# Designing a minibinder for a D-isomer specific 2-hydroxyacid dehydrogenase

The target is a D-isomer specific 2-hydroxyacid dehydrogenase family protein from Paracoccaceae, possibly a single domain of it.

Target sequence: MTVLGLGELGSACAKMLAALNFRVTGWSRTPKSLPGIRCLSGEAGLSQALAEAEILVLLMPFTAETGNLLNADRIALMPAGAVVINPGRGPLIDDTALLAALDSGHLSNATLDVFRVEPLPADHPFWAHPGVTVTPHIAAETYPETAAVVVAENIRRAEAGEPLLYLVDRGRGY

Starting binder sequence: SDFLFLDADLLEKIKEVLKMVEDGASDEDVREAAEKAFKEFDKQFPKDGDSPDGRDVRRLKRVLLEQIVEAILRRRR

The two are predicted to dock like this:
């Protein structure tokens, strides 16, 4: 498992993942040391961190330097069948490059809670893409428009016989 | 401190959920076990309106654990 970004939030998450018995590699722009975590830094460290990232977690801040950090060239460094998880900031990922890698099968799936444009537009290809899991827990609470898009997507999923987002079982969910 | 033990309770529950995945439990059983763990955590640590951008470390950890469980389930399909 690879965590990009070892600020306060990223290092706390990396320590949690190590406590769950994941083998964690962390990356930061400048050198860092965390007990029980292999820490890489700089451009050479980023390439190596990505090359071993069977599961990639993005927890760096969005800046002019981190925009589209996960682009086509960097995705290509990742192992075949790798997974991308983004609970951090939407603009860290080049959406076109991500979709292309999911379409080719190079990436097996992406689990996304954050997006380049929020609320995620109803016509955005992420909603229906079989390799993308949208987890709008934070977005649904902040943006009422996202709640409406979730309902519309659930109508489409019901018509296609697909599992619903935010399924509430009345006999269980109260 | 007792504060650290509250985080350890969620982590222990998620370790059990990850064990269920390793043992070949169905996606539905895994999601149900994970959902139960998260609901209990959310009862003990309800969302605090005092966090101006929702970047509470505890909440971020909770969201990340949910994303990891779902990603692992989809990867094994």
């Amino acid at each position: 498992m690879t965590v990009l970004g070892l600020g306060e939030l990223g290092s706390a998450c990396a320590k949690m993942l190590a406590a769950l018995n994941f083998r964690v590699t962390g990356w930061s722009r400048t050198p860092k040391s965390l007990p029980g975590i292999r820490c890489l830094s700089g451009e050479a460290g980023l390439s190596q961190a990505l090359a071993e990232a069977e599961i990639l977690v993005l927890l760096m801040p969005f800046t002019a330097e981190t925009g589209n950090l996960l682009n086509a060239d960097r995705i290509a460094l990742m192992p075949a069948g790798a997974v991308v998880i983004n609970p951090g900031r939407g603009p860290l990922i080049d959406d076109t490059a991500l979709l292309a890698a999911l379409d080719s099968g190079h990436l097996s799936n992406a689990t996304l809670d954050v997006f380049r444009v929020e609320p995620l537009p109803a016509d955005h290809p992420f909603w229906a893409h079989p390799g993308v899991t949208v987890t709008p827990h934070i977005a649904a609470e902040t943006y009422p428009e996202t709640a409406a898009v979730v309902v519309a997507e659930n109508i489409r999923r019901a018509e296609a016989g697909e599992p619903l987002l935010y399924l509430v079982d009345r006999g269980r969910g109260y | 401190s007792d504060f650290l033990f509250l985080d350890a309770d969620l982590l222990e529950k998620i370790k059990e959920v990850l064990k269920m995945v390793e043992d070949g439990a169905s996606d539905e059983d895994v999601r149900e076990a994970a959902e139960k763990a998260f609901k209990e955590f959310d009862k003990q640590f309800p969302k605090d309106g005092d966090s101006p951008d929702g970047r509470d470390v505890r909440r971020l950890k909770r969201v990340l654990l949910e994303q990891i469980v779902e990603a692992i389930l989809r990867r094994r399909r």

All structures and binding effects described here come from computation rather than experiment.

## Design 1

Problem: What happens when the starting binder has leucine 65 changed to isoleucine and isoleucine 72 to tryptophan?

Solution: Predicted binding is greatly reduced, so the starting binder stays. Both positions lie in its third helix, where Leu65 rests against target Met16 and Ile72 against target Phe22. The variant cannot be placed reliably on the target. Branching near the backbone or a bulky ring may spoil the fit, but their effects cannot be separated.

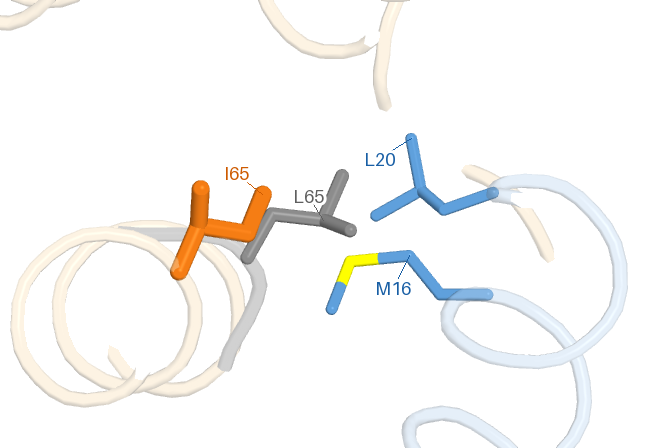
Leucine 65 to isoleucine, with the old side chain gray, the new one orange, and target Met16 and Leu20 blue. Only one of the repeated predictions is pictured each time, with dashes for its possible hydrogen bonds; the description keeps to bonds found in a majority of the models.

## Design 2

Problem: How does the starting binder respond to changing leucine 60 to methionine, also in the third helix?

Solution: Predicted affinity is higher, making this the best design so far. Met60 keeps leucine's contacts with target Leu9, Cys13 and Leu59, and adds Pro87 and Ile138. A longer, flexible side chain probably fills this nonpolar pocket more completely.

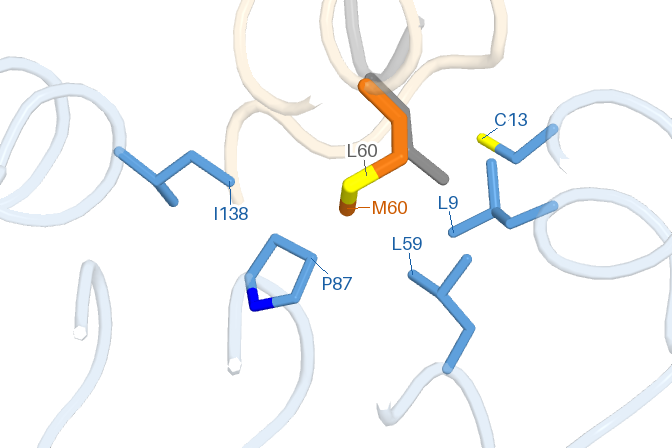
Leucine 60 to methionine, with target Leu9, Cys13, Leu59, Pro87 and Ile138.

## Design 3

Problem: With Met60 in place, what does changing the binder's isoleucine 68 to valine do?

Solution: Predicted binding is essentially unchanged, and the substitution is not kept. This third-helix residue still touches target Phe22 but trades Leu17 for Met1. One hydrophobic contact seems to make up for the other.

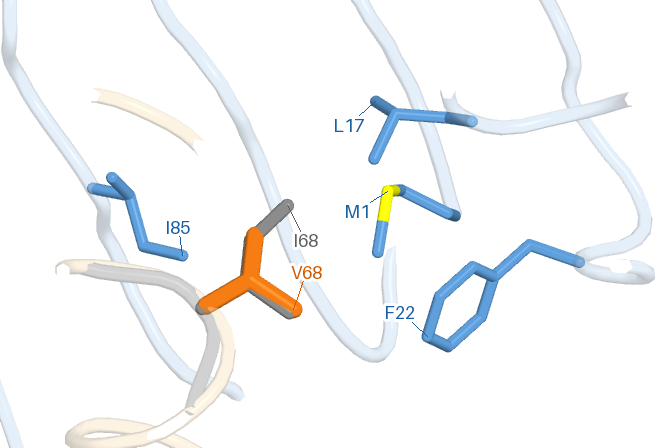
Isoleucine 68 to valine, with target Met1, Leu17, Phe22 and Ile85.

## Design 4

Problem: What follows from changing leucine 18 to isoleucine in the binder's first helix?

Solution: The variant comes out behind in the prediction, so Leu18 stays. Either side chain meets target Phe22, but binder Ile72 now loses touch with that ring, while binder Arg74 gains target Asn109. The altered branching may disturb how the helices share Phe22.

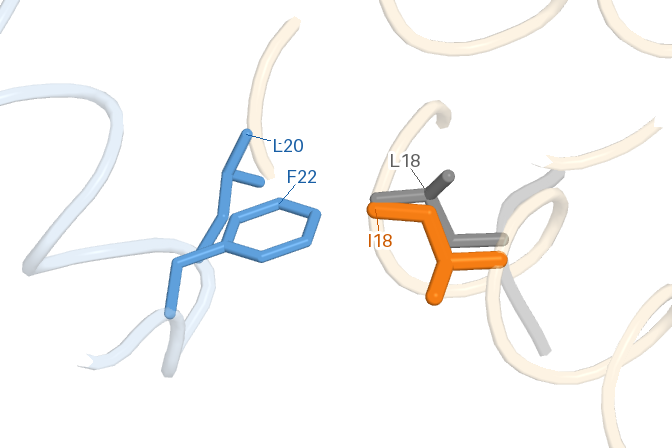
Leucine 18 to isoleucine, with target Leu20 and Phe22.

## Design 5

Problem: How does the binder fare with leucine 11 changed to valine and lysine 39 to alanine?

Solution: Predicted affinity is about the same, and neither substitution is retained. In the first helix, Val11 reaches target Met16 and Leu20 just as leucine does. In the second, Lys39 only grazes target Arg170, so alanine probably has little to lose.

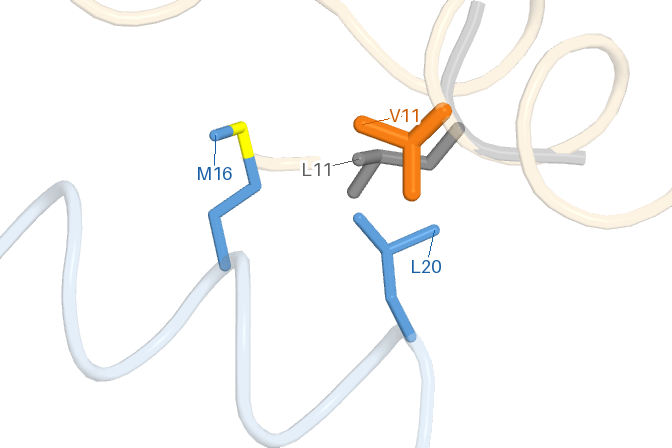
Leucine 11 to valine, with target Met16 and Leu20.

## Design 6

Problem: What is the effect of changing the binder's methionine 60 to glutamate?

Solution: This substitution is expected to reduce affinity sharply, so Met60 remains. Glu60 holds on to target Leu9 but loses Cys13, Leu59, Pro87 and Ile138. Burying a carboxylate without a polar partner is costly, which likely keeps it out of the pocket.

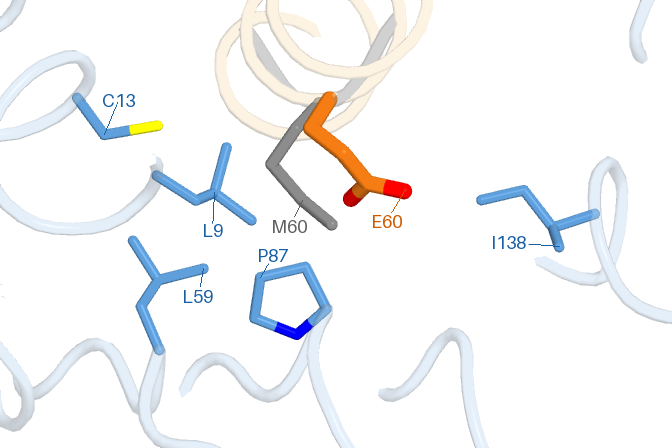
Methionine 60 to glutamate, with target Leu9, Cys13, Leu59, Pro87 and Ile138.

## Design 7

Problem: What comes of changing aspartate 53 to arginine and glutamine 67 to methionine in the binder's third helix?

Solution: Predicted binding is improved, and the pair joins Met60 in the best design so far. Asp53 has no lasting partner, whereas Arg53 forms a salt bridge with target Glu8. Met67 gives up glutamine's hydrogen bond to target Thr135, keeps Ile85, Pro87 and Thr111, and adds Asn86, Leu112 and Asp113.

Elsewhere, binder Lys47 loses its salt bridge to target Glu141, and binder Ile68 leaves target Phe22. The new charge pair, the fuller packing or both may outweigh these losses.

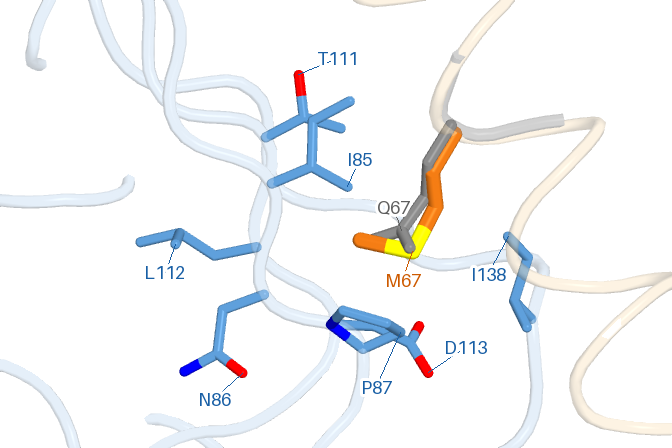
Glutamine 67 to methionine, with target Ile85, Asn86, Pro87, Thr111, Leu112 and Asp113.

## Design 8

Problem: What if the binder's glutamate 66 goes to leucine and methionine 67 to tyrosine?

Solution: The variant falls far behind in the prediction and is dropped. No dependable binding arrangement emerges. Glu66 has no steady partner beforehand, while Met67 nestles among target Ile85, Pro87 and Thr111. A rigid ring may not fit there, though Leu66 could also contribute.

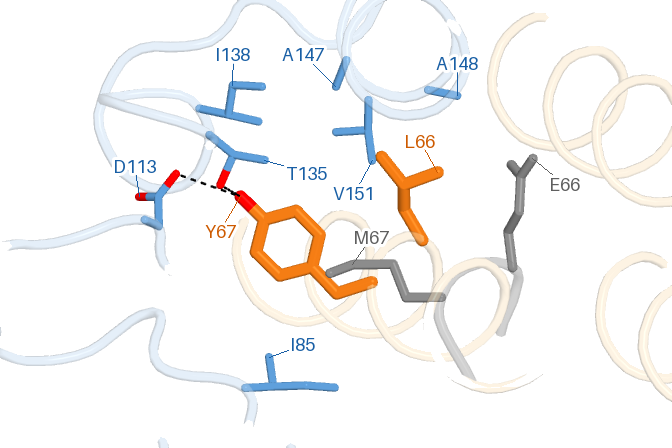
Methionine 67 to tyrosine and glutamate 66 to leucine, with target Ile85, Asp113, Thr135 and Ile138.

## Design 9

Problem: How does changing the binder's lysine 61 to arginine and leucine 65 to isoleucine play out?

Solution: Predicted affinity is much lower, and both are discarded. Arg61 keeps target Ala12 and Met16 and adds Cys13, while Ile65 keeps Met16 and adds Leu20. Binder Val57 loses target Glu8, but contacts mostly grow and do not explain the drop. Ile65 also appears in design 1 and suits helices less well than leucine, so it is a suspect, though an unproven one.

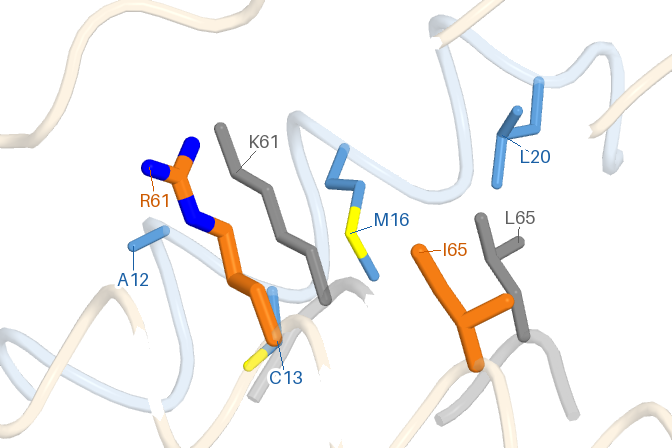
Lysine 61 to arginine and leucine 65 to isoleucine, with target Ala12, Cys13, Met16 and Leu20.

## Design 10

Problem: What results from changing arginine 59 to isoleucine and leucine 64 to phenylalanine in the binder's third helix?

Solution: Predicted binding is strongly reduced, so neither is kept. Ile59 cannot form arginine's salt bridge with target Glu141. Phe64 adds target Leu17 and Pro87 to leucine's Cys13, Met16 and Val57, but the binder shifts, and its Val57 pulls away from target Glu8 and Leu9. The ring may wedge the helix out of place, and the lost charge may matter too.

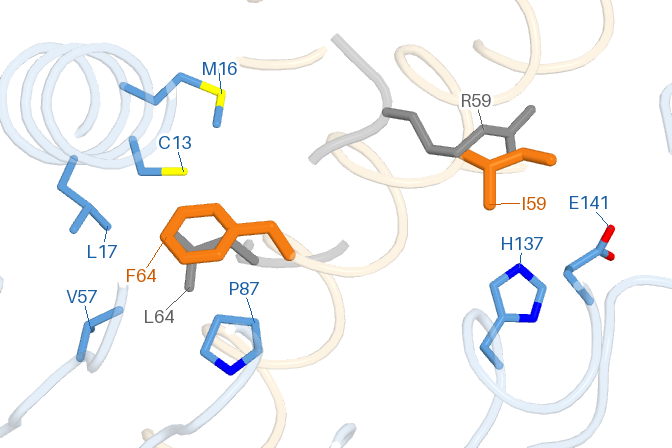
Leucine 64 to phenylalanine and arginine 59 to isoleucine, with target Cys13, Met16, Leu17, Val57, Pro87 and Glu141.

## Design 11

Problem: With Arg53 still present, what does changing the binder's methionine 67 back to glutamine do?

Solution: Predicted affinity is lower, so Met67 stays. Gln67 touches target Ile85 and Thr111 but loses Asn86, Pro87, Leu112 and Asp113. This lone substitution shows that methionine contributes in its own right, probably because it is easier to bury than a polar amide.

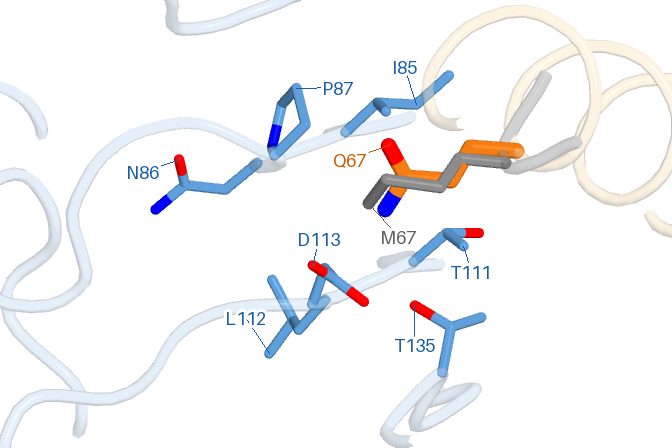
Methionine 67 to glutamine, with target Ile85, Asn86, Pro87, Thr111, Leu112 and Asp113.

## Design 12

Problem: How does the binder respond to changing methionine 67 to isoleucine and isoleucine 68 to tryptophan?

Solution: The pair is expected to reduce affinity severely and is set aside. The variant's position on the target becomes uncertain. Isoleucine may lack methionine's reach toward target Leu112 and Asp113, and tryptophan may overfill the space beside target Met1 and Leu17.

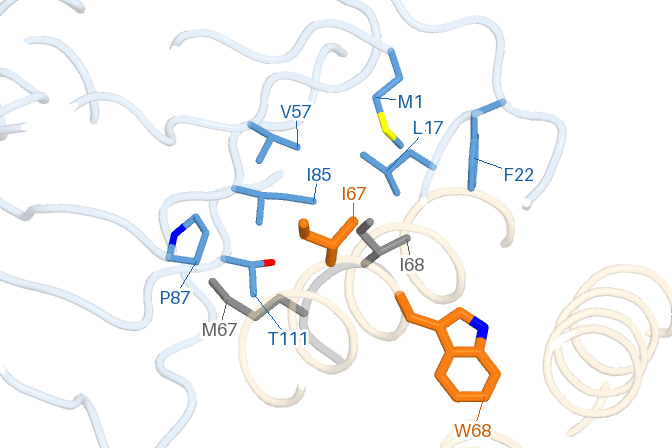
Methionine 67 to isoleucine and isoleucine 68 to tryptophan, laid onto the earlier design's pose, with target Met1, Leu17, Phe22, Ile85, Pro87 and Thr111.

## Design 13

Problem: What about changing the binder's glutamate 66 to tryptophan and isoleucine 68 to arginine?

Solution: Predicted binding is far weaker, and neither substitution survives. Again the modelled complex is unreliable. Arg68 would bring a long, charged side chain to the nonpolar patch at target Met1 and Leu17. That is a plausible cause, although bulky Trp66 cannot be excluded.

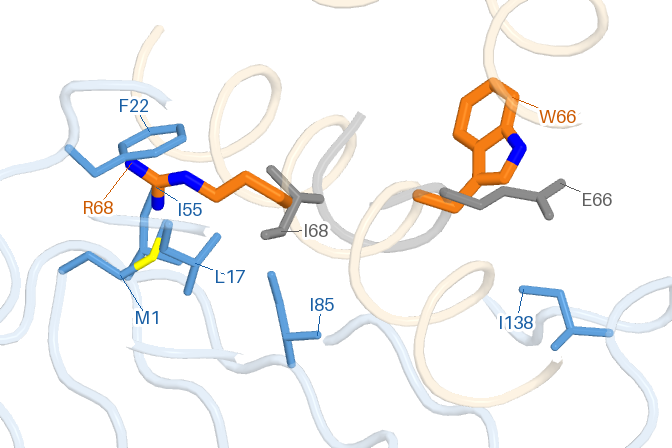
Isoleucine 68 to arginine and glutamate 66 to tryptophan, laid onto the earlier design's pose, with target Met1, Leu17, Phe22, Ile55, Ile85 and Ile138.

## Design 14

Problem: What happens when the binder's methionine 60 changes to tyrosine and arginine 75 to leucine?

Solution: This variant comes out far behind in the prediction and is not kept. Tyr60 retains target Leu9 but loses Cys13, Leu59 and Pro87, suggesting that the ring cannot enter the pocket. Near the end of the helix, Leu75 keeps target Val83 and adds Ile55. The contacts point toward Tyr60 without isolating it.

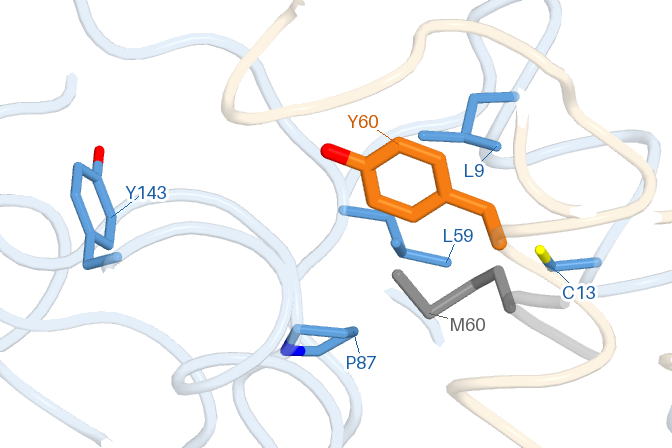
Methionine 60 to tyrosine, with target Leu9, Cys13, Leu59, Pro87 and Tyr143.

## Design 15

Problem: What is the result of changing the binder's leucine 11 to alanine and isoleucine 68 to leucine?

Solution: Predicted binding holds roughly level, so design 7 remains the best design so far. Leu68 keeps target Met1 and exchanges Leu17 for Phe22, Ile55 and Ile85. Ala11 loses target Met16 and only brushes Leu20, which binder Ile14 also leaves. Gains on the third helix may offset losses on the first.

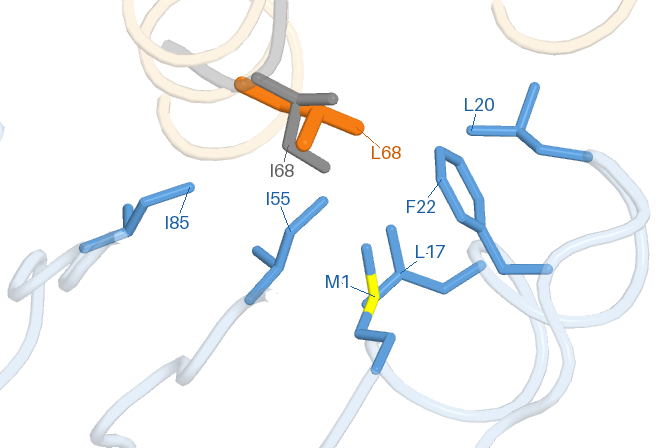
Isoleucine 68 to leucine, with target Met1, Leu17, Leu20, Phe22, Ile55 and Ile85.

## Design 16

Problem: How does the binder fare with valine 57 changed to isoleucine and isoleucine 68 to leucine?

Solution: The pair is expected to enhance affinity and is carried into the best design so far. Ile57 meets target Glu8 and Leu9, as valine does, with a little more hydrophobic bulk. Leu68 again spans target Met1, Phe22, Ile55 and Ile85, while binder Leu64 picks up target Leu17. With Leu11 intact, this broader packing may pay off, though neither substitution is tested alone.

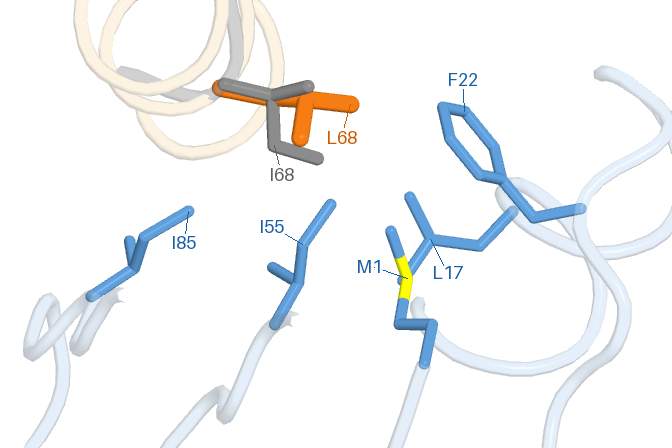
Isoleucine 68 to leucine, with target Met1, Leu17, Phe22, Ile55 and Ile85.

## Design 17

Problem: What follows from changing the binder's arginine 59 to histidine and arginine 75 to leucine?

Solution: Predicted affinity is lower, and both arginines stay. Arg59 has no stable partner at this stage, and His59 merely skims target Thr142. Leu75 keeps target Ile55 and Val83, but binder Leu68 loses target Met1 and Ile55, and binder Leu18 loses target Leu20. This loosening may explain the decline, though which substitution causes it is unclear.

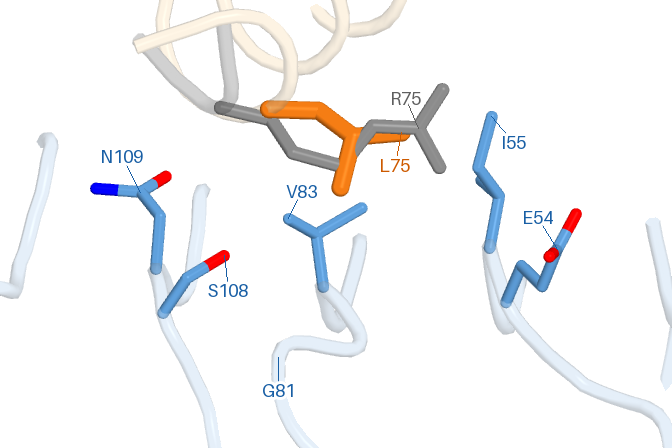
Arginine 75 to leucine, with target Glu54, Ile55, Gly81, Val83, Ser108 and Asn109.

## What this target wants from a binder

Design 16 is the best overall, with a confidently modelled interface and predicted binding far above the start. It carries the new residues Arg53, Ile57, Met60, Met67 and Leu68.

Final binder sequence: SDFLFLDADLLEKIKEVLKMVEDGASDEDVREAAEKAFKEFDKQFPKDGDSPRGRDIRRMKRVLLEMLVEAILRRRR

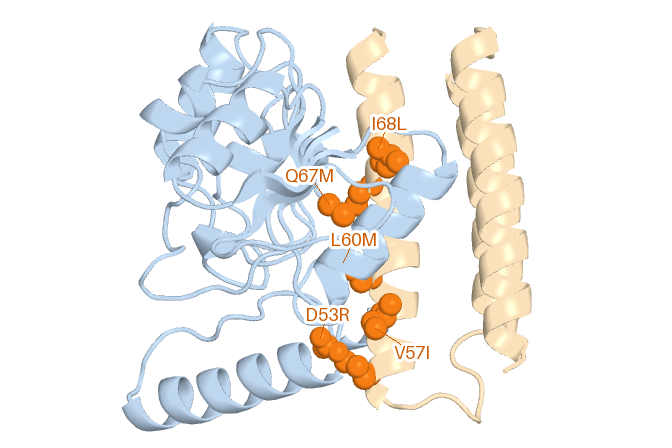
The whole final complex, with the target pale blue, the binder pale orange and the side chains that differ from the start as orange spheres.

The predictions favor a hydrophobic face along the binder's third helix. Flexible methionine has the clearest support, at position 60 against target Leu9, Cys13, Leu59 and Pro87, and at 67 against target Ile85 and its neighbors. Medium-sized aliphatic residues suit positions 57, 64, 65, 68 and 72. At the edge, Arg53 pairs with target Glu8, although its separate contribution is unknown.

The binder's first helix covers target Leu20 and Phe22. Leucine is preferred to isoleucine at position 18, while position 11 appears to tolerate valine.

The predictions disfavor glutamate at binder position 60 and glutamine at 67. On the weaker evidence of paired substitutions, they also argue against aromatic rings at 60, 64, 67, 68 and 72, arginine at 68, isoleucine at 65, and replacing Arg59, Glu66 or Arg75.